# Designing a minibinder for a Vibrio ParB/Srx domain

Acidic side chains are costly to bury: an aspartate or glutamate stripped of water needs a positive charge or hydrogen bonds in return. This site, on a ParB/Srx family N-terminal domain-containing protein from Vibrio, mixed many such residues with exposed hydrophobic ones, so a binder faced both chemistries at once. Every structure and outcome here was computed, and no affinity was measured.

Target sequence: MQNHLIITDQERSDDVEIISVDKLREFYNPFSAWFELMGSPITKEEVFACIEAGEAELVFTELFTQADKFTEEQANKARKNHIKKIAYFVVNGFRDPIDVECLDSDDFRINDGNHRLCAAIILGYTHIKAYLGGFLDCAYEAELLTES

Starting binder, 94 residues: RIYRNNKSGESGLTPEEAKLSHELTKSFLKTDMAGQRGVPVEEVLEKFRAYLAEKAPDASDEVREAMFNNFRVLIERRAALNGTDKIDPDKDLL

The predicted pose of the binder on its target:
Amino acid sequence: MQNHLIITDQERSDDVEIISVDKLREFYNPFSAWFELMGSPITKEEVFACIEAGEAELVFTELFTQADKFTEEQANKARKNHIKKIAYFVVNGFRDPIDVECLDSDDFRINDGNHRLCAAIILGYTHIKAYLGGFLDCAYEAELLTES
Amino acid sequence: RIYRNNKSGESGLTPEEAKLSHELTKSFLKTDMAGQRGVPVEEVLEKFRAYLAEKAPDASDEVREAMFNNFRVLIERRAALNGTDKIDPDKDLL
């Protein structure tokens, strides 16, 4: 049994790891995952306001990287949709492991699950289920994983 | 250091190749797959293979195949989690 959040034995599989949220955050900020679209990180306050408004919803989220294809209105809509999706996972929970690529001792990137990682942070998770790719020794060096 | 996909085993990519693989995956999803929904896994994979041939022409066949297999694991895993053989690439990933 881990820290503040209990992760059951059924959540562990041969290819799923349990990694430290706090240690991952030392190297990666999921609230900034869409910075090139929106110009600033999403805040916890925005997510809470979305929840309070009853607007949490699993929605399509925009990923365009070319600024000349986005108006201010489109960028604001994109930001709102990302916030709704994070809020959805805060309210409803989630089960799917995130997918982390371990590229160096200080370079960890998310292939899948930025919104879920944001929700985990808001919910105060100490650990999260993840598929780890790349250089697993980097995960041990960064203490995302520990030897048992 | 040995690059390892946590489902497909070891692939032998260098750190630089692994970083490129991640950037190409991200770029592919944000450009070629942007806004697409209900795309069959096989079609996504076929398009990514073509994308690698276009965007990484100087990489060896072995390196491109390793990059493709990393992407395949990601895509097939997402489809399995969804319980379908189709994905919404820019909605379901990233």
């Amino acid at each position: 049994m881990q820290n503040h959040l209990i992760i059951t034995d059924q959540e562990r599989s041969d290819d799923v790891e349990i990694i430290s949220v706090d240690k991952l955050r030392e190297f990666y900020n999921p609230f900034s995952a869409w910075f090139e679209l929106m110009g600033s990180p999403i805040t916890k306050e925005e997510v809470f306001a979305c929840i309070e408004a009853g607007e949490a919803e699993l929605v399509f989220t925009e990923l365009f990287t070319q600024a000349d294809k986005f108006t201010e209105e489109q960028a604001n809509k994109a930001r709102k949709n990302h916030i709704k999706k994070i809020a959805y996972f805060v309210v409803n929970g989630f089960r799917d492991p995130i997918d982390v690529e371990c590229l160096d001792s200080d370079d960890f990137r998310i292939n899948d699950g930025n919104h879920r990682l944001c929700a985990a942070i808001i919910l105060g998770y100490t650990h999260i289920k993840a598929y780890l790719g790349g250089f697993l020794d980097c995960a041990y060096e960064a203490e995302l994983l520990t030897e048992s | 250091r040995i690059y390892r996909n946590n489902k497909s085993g070891e692939s032998g990519l260098t750190p630089e190749e692994a970083k490129l693989s991640h950037e190409l995956t991200k770029s592919f999803l944000k450009t070629d797959m942007a806004g697409q929904r209900g795309v069959p896994v096989e079609e996504v994979l076929e398009k990514f293979r073509a994308y690698l041939a276009e965007k990484a022409p100087d990489a060896s066949d072995e390196v491109r195949e390793a990059m493709f297999n990393n992407f395949r694991v990601l895509i097939e895993r997402r489809a399995a989690l969804n319980g379908t053989d189709k994905i919404d690439p820019d909605k379901d990933l990233l």

Each design added mutations to the template, meaning the best design up to that point. Mutations always refer to the binder.

## The C-terminal end and helix 1

R77Q with L94F was predicted to hurt binding severely. In helix 3, R77 had formed a salt bridge with target D99 and lain against Y131, while the terminal L94 had touched target L63 and made backbone hydrogen bonds to N111 and N114. The variant could not be placed reliably, so its contacts were unknown. Glutamine cannot replace a charge pair, but either mutation could have been responsible.

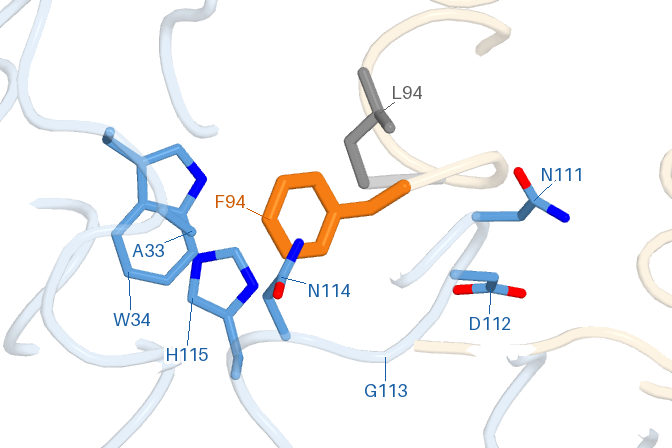
L94F overlaid on the earlier pose near target W34, N111 and N114, with the old side chain gray, the new one orange and target residues blue. Dashes in these pictures mark polar contacts in a single prediction; the text follows the consensus of the predictions, so the two can differ.

Under K26M and Q36R, predicted affinity moved sharply upward. In helix 1, K26 had only grazed target E36, whereas methionine settled against N111. Loop position 36 had no lasting target contact before or after. A flexible, uncharged side chain plausibly suited the surface at N111, although the two mutations were not separated. This design became the template.

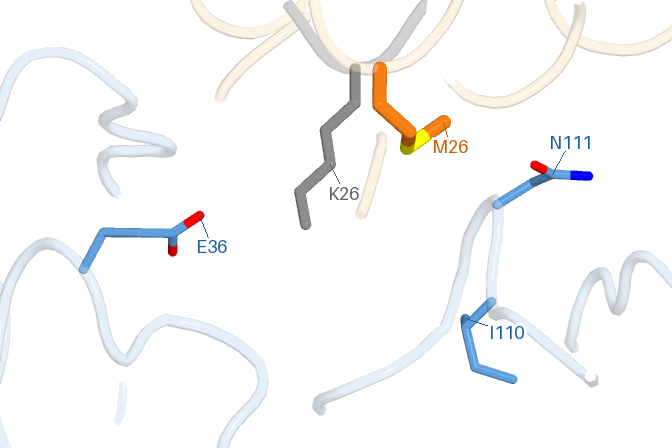
K26M beside target E36, I110 and N111.

With T14I, R78Y and L94F, the binder was expected to lose much of its affinity. R78 in helix 3 had paired with target D96 and D112, and tyrosine found no stable partner. F94 kept the contact with target L63 and the bond to N114 but lost the backbone pairing with N111. Loop position 14 just brushed target F135 either way. Lost charge pairs, including binder E23 with target R109, may have contributed, as may the bulkier terminus.

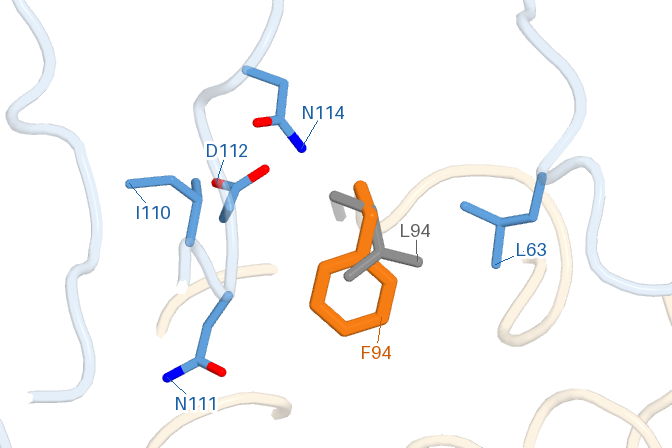
L94F among target L63, N111 and N114.

## The N-terminal loop and the acidic residues

What R1K, P15L and D90E did to predicted binding was essentially nothing. Lysine kept R1's salt bridge to target D104 but lost D137 and F135, touching C138 instead. L15 in helix 1 lay on target F135 as proline had, and E90 in helix 4 traded target F60 for T61 and E62. These swaps largely preserved chemical character, which may explain the tolerance. The template stayed.

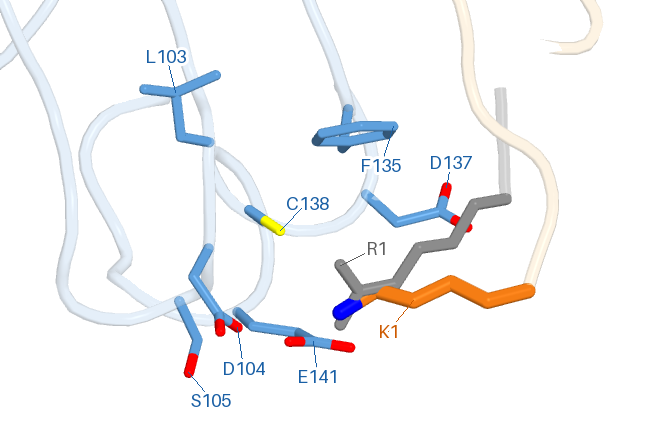
R1K near target D104, D137 and C138.

N5D, M26Q and P89F pushed predicted binding downward. Q26 only skimmed target I110 and N111, where methionine had rested against N111. Loop residue 5 lost a faint contact with target G134, and position 89 in helix 4 remained unengaged. The result fitted a preference for methionine at 26, though adding an aspartate near an acidic surface could also have cost something.

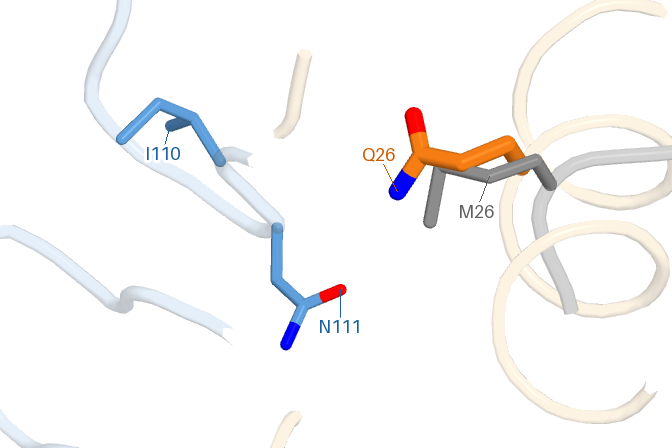
M26Q next to target I110 and N111.

N5K with R78Q seemed not to matter for predicted binding. In a shifted pose, K5 gained salt bridges to target D99 and E101, while Q78 gave up those to D96 and D112 and merely rested against D112. One set of charge pairs may have compensated for the other, so this did not show that R78 was dispensable. Neither mutation was kept.

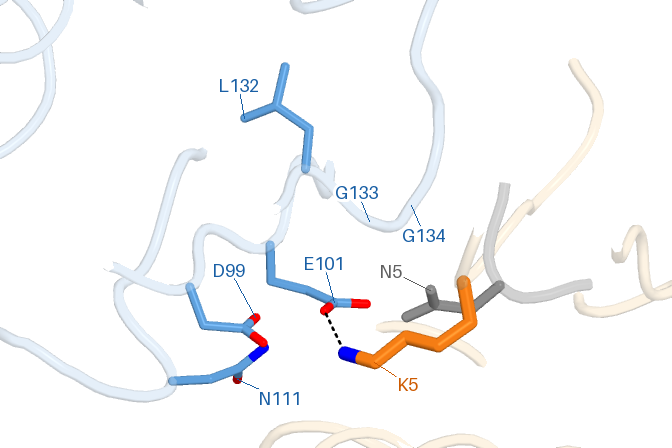
N5K with target D99 and E101.

## Helices 1 and 4 and the surface around F135

Under P15V, K30Q and L93F, modelled affinity rose. V15 kept proline's contact with target F135 and added D104, Q30 let go of target T65, and F93 in helix 4 lay against target D112 as leucine had. Binder K19 also gained a salt bridge to target D107. A better-seated start to helix 1 was one possible explanation, but no mutation was tested alone. All three entered the template.

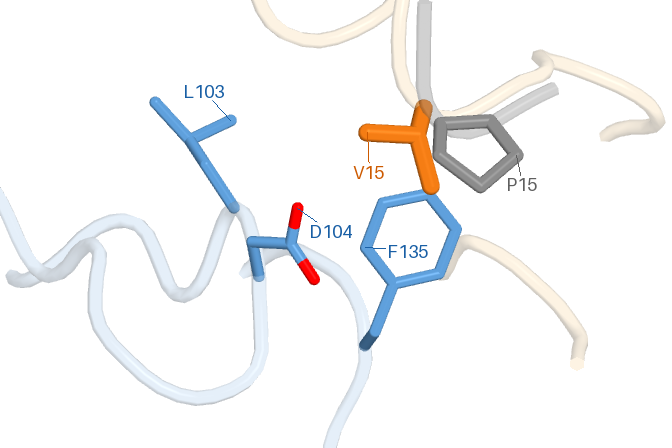
P15V beside target L103, D104 and F135.

With R4V, N6G and L81A, affinity was expected to hold steady. V4 preserved the backbone hydrogen bond to target G134 and the contact with L136, which suggested that neither required arginine. Loop position 6 remained marginal, and shortening L81 in helix 3 loosened its contact with target D96 at no evident net cost. The template was unchanged.

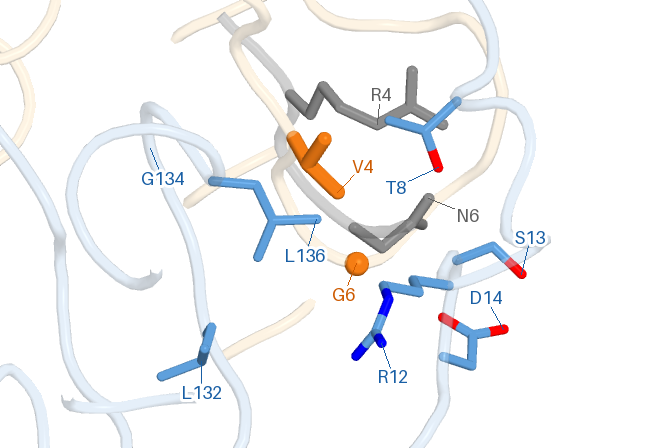
R4V and N6G near target L132, G134 and L136.

The K7L and A18V variant reduced predicted binding. Loop residue 7 moved from target D15 to G134 and F135, and V18 in helix 1 reached target E101 and L103 as well as alanine's partner, F135. However, the binder shifted and R1 lost target F135 and D137. Extra hydrophobic bulk may have displaced the N-terminal loop, so new contacts did not guarantee a better fit.

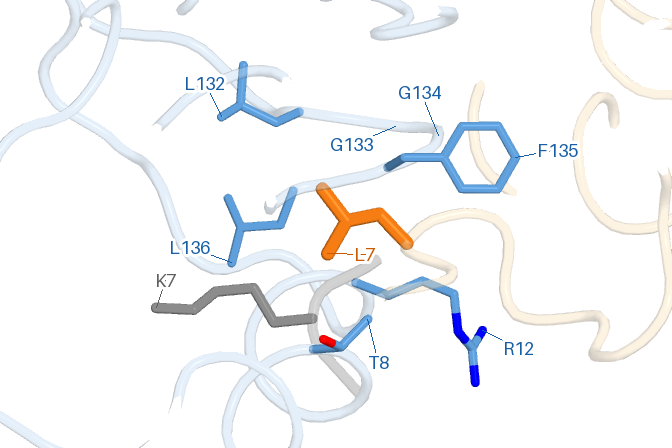
K7L near target G134 and F135, with the old binder overlaid on the new pose.

R1K, A18L and E23L also drove predicted binding down. K1 lost all of arginine's contacts, including target D104, D137 and E141, and L23 in helix 1 lost the salt bridge to target R109. L18 reached the same residues as V18 had, and again the binder moved, this time separating Y3 from target E101. Since R1K had been tolerated in other company, crowding at 18 or the lost charge at 23 seemed likelier causes.

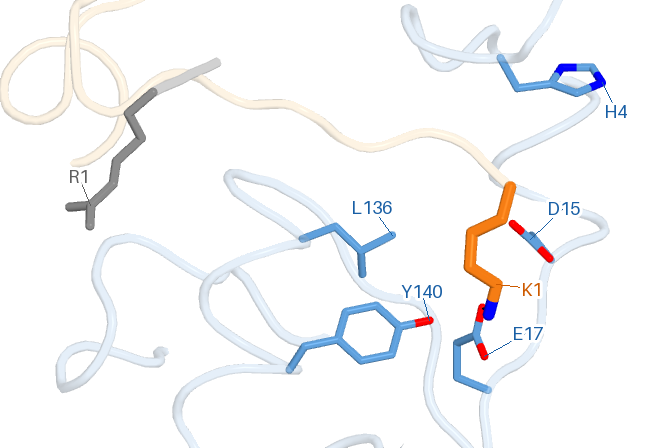
R1K with target D15, E17 and L136, the old binder superimposed on the new pose.

## The surface around N111 and D112

M26F, L74Q and L94N were predicted to hurt binding. F26 and Q74 still touched target N111, but helix 3 position 74 lost D99. L94, which in this template made a backbone hydrogen bond to target W34, gave way to an asparagine bonded to T61, D112, G113 and N114. The binder moved, and E23 and F93 lost target R109 and D112, respectively. The new hydrogen bonds may not have repaid those losses and the cost of shedding water.

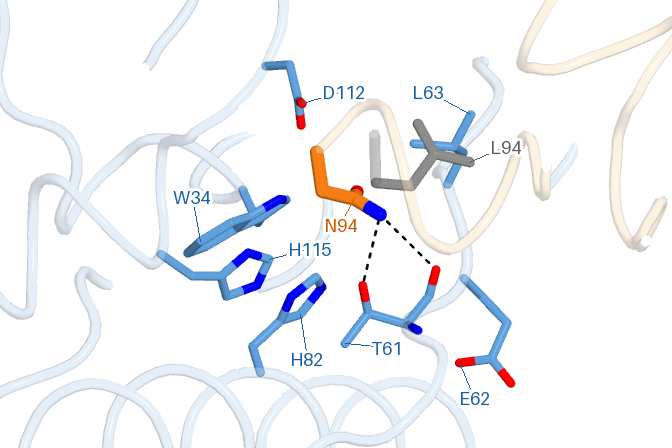
L94N among target W34, T61, D112 and H115.

Under R1N, K19I and F93S, computed affinity fell. N1 made no lasting contact, and I19 kept target L103 but lost the salt bridges to D104 and D107. S93 hydrogen-bonded to target D112 where phenylalanine had lain against it, while in the altered pose binder R78 lost target D96. Weaker charge pairing was a plausible cause, though the loss of the aromatic ring could equally have mattered.

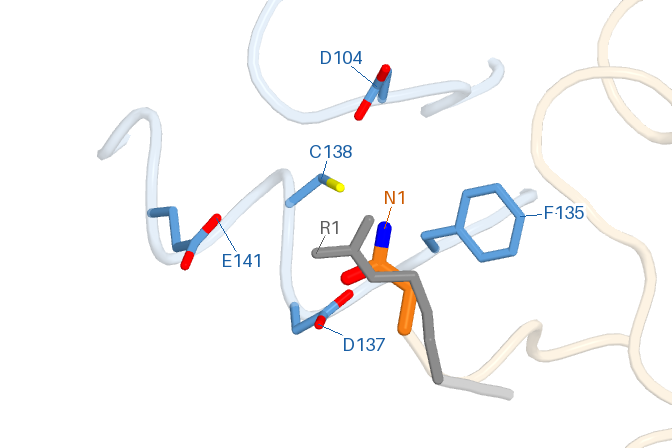
R1N near target D104, D137 and E141.

## The terminal loops and helix 3

With R1Y and K19E, predicted affinity stayed about level. Y1 left the acidic cluster to rest against target E147, and E19 kept target L103 but sat near the like-charged D107. The binder shifted, and Y3 lost target E101 and G134. The contacts did not explain this tolerance, which cautioned against treating the charges at 1 and 19 as essential. The template was retained.

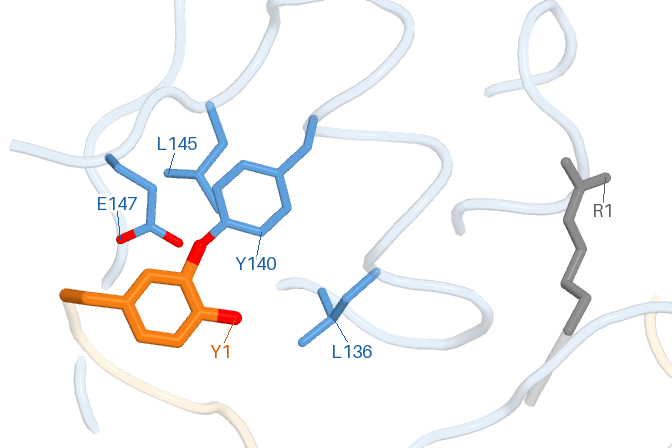
R1Y near target Y140 and E147, with the old binder overlaid on the new pose.

What I2S, L13Q and D88A did to modelled binding was weaken it. Loop positions 2 and 13 only grazed target F135 before and after, while loop residue 88 lost target F60. As the binder moved, neighbouring D90 and K91 lost target T61 and F60. The mutations may have unsettled the loops that positioned these contacts, though the direct changes explained little.

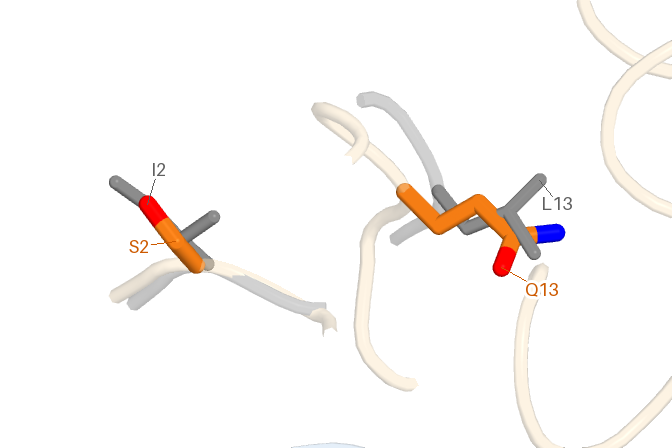
I2S and L13Q, with no target residue close enough to be drawn.

Y3W, Q30S and L74R lowered predicted binding. Tryptophan kept target F135 but lost G134 and tyrosine's hydrogen bond to E101, and S30 only brushed target L63, F64 and T65. R74 gained salt bridges to target D99 and E101, yet the pose changed and binder R1 lost target E141. The site may have preferred tyrosine's hydroxyl at 3, leucine's compact shape at 74, or both.

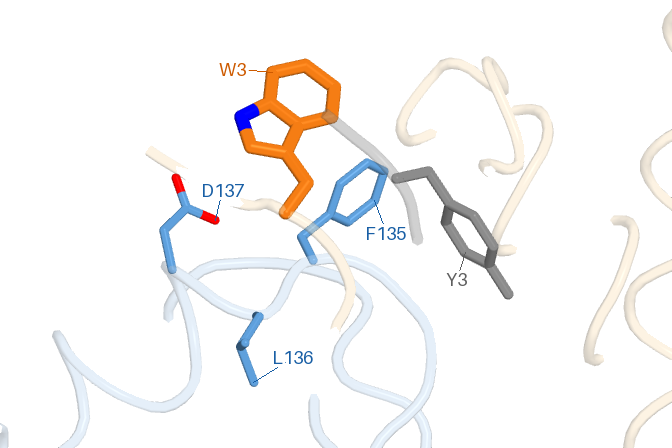
Y3W near target F135, L136 and D137, with the old binder superimposed on the new pose.

R78W with L94V seemed, in the prediction, to hurt binding. Tryptophan lost the salt bridges to target D96 and D112 and scarcely reached D112. V94 lost the backbone bond to target W34 and made only glancing contacts. Like tyrosine earlier, an aromatic ring at 78 probably served these carboxylates poorly, although both designs had also changed position 94.

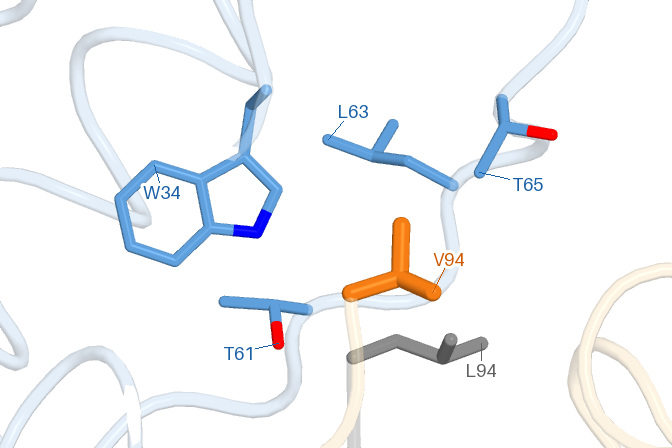
L94V among target W34, T61, L63 and T65.

## What this target wants from a binder

The best design carried P15V, K26M, K30Q, Q36R and L93F. It had a confidently modelled interface and was predicted to bind far better than the starting binder.

Final sequence: RIYRNNKSGESGLTVEEAKLSHELTMSFLQTDMAGRRGVPVEEVLEKFRAYLAEKAPDASDEVREAMFNNFRVLIERRAALNGTDKIDPDKDFL

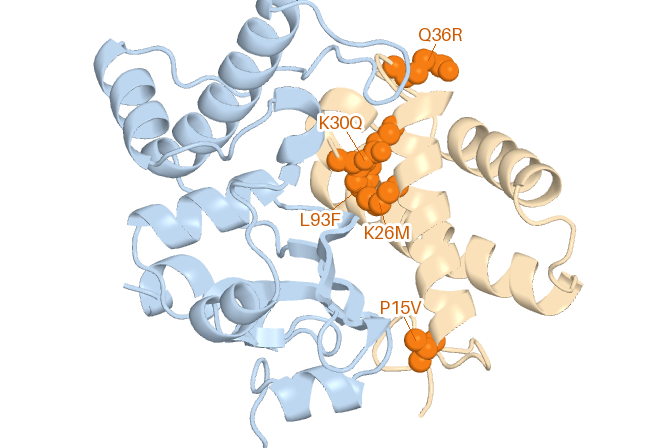
The whole final complex, with the target pale blue, the binder pale orange and side chains that differ from the start as orange spheres.

The predictions favored charge pairing beside closely fitted nonpolar side chains, though mutations always came in groups and individual preferences remained inferences. On helix 3, they favored arginines at 77 and 78 facing target D99, D96 and D112. Around target N111, they favored methionine at 26 and leucine at 74, with the unvaried H22 supplying a hydrogen bond and E23 pairing with target R109.

Around target F135, the preferred arrangement was tyrosine at 3, valine at 15 and a small alanine at 18, with the backbone of residue 4 bonded to target G134. Binder R1 and K19 paired with nearby acidic residues but could be replaced in some combinations. At the other end, the best design placed D88, D90 and K91 against target F60, and phenylalanine at 93 against target D112.

The predictions argued against enlarging residue 18, putting an aromatic ring at 78, making 74 polar or replacing L94, since every design that did so fared worse. They also discouraged adding hydrogen bonds or salt bridges at the price of dislodging contacts elsewhere.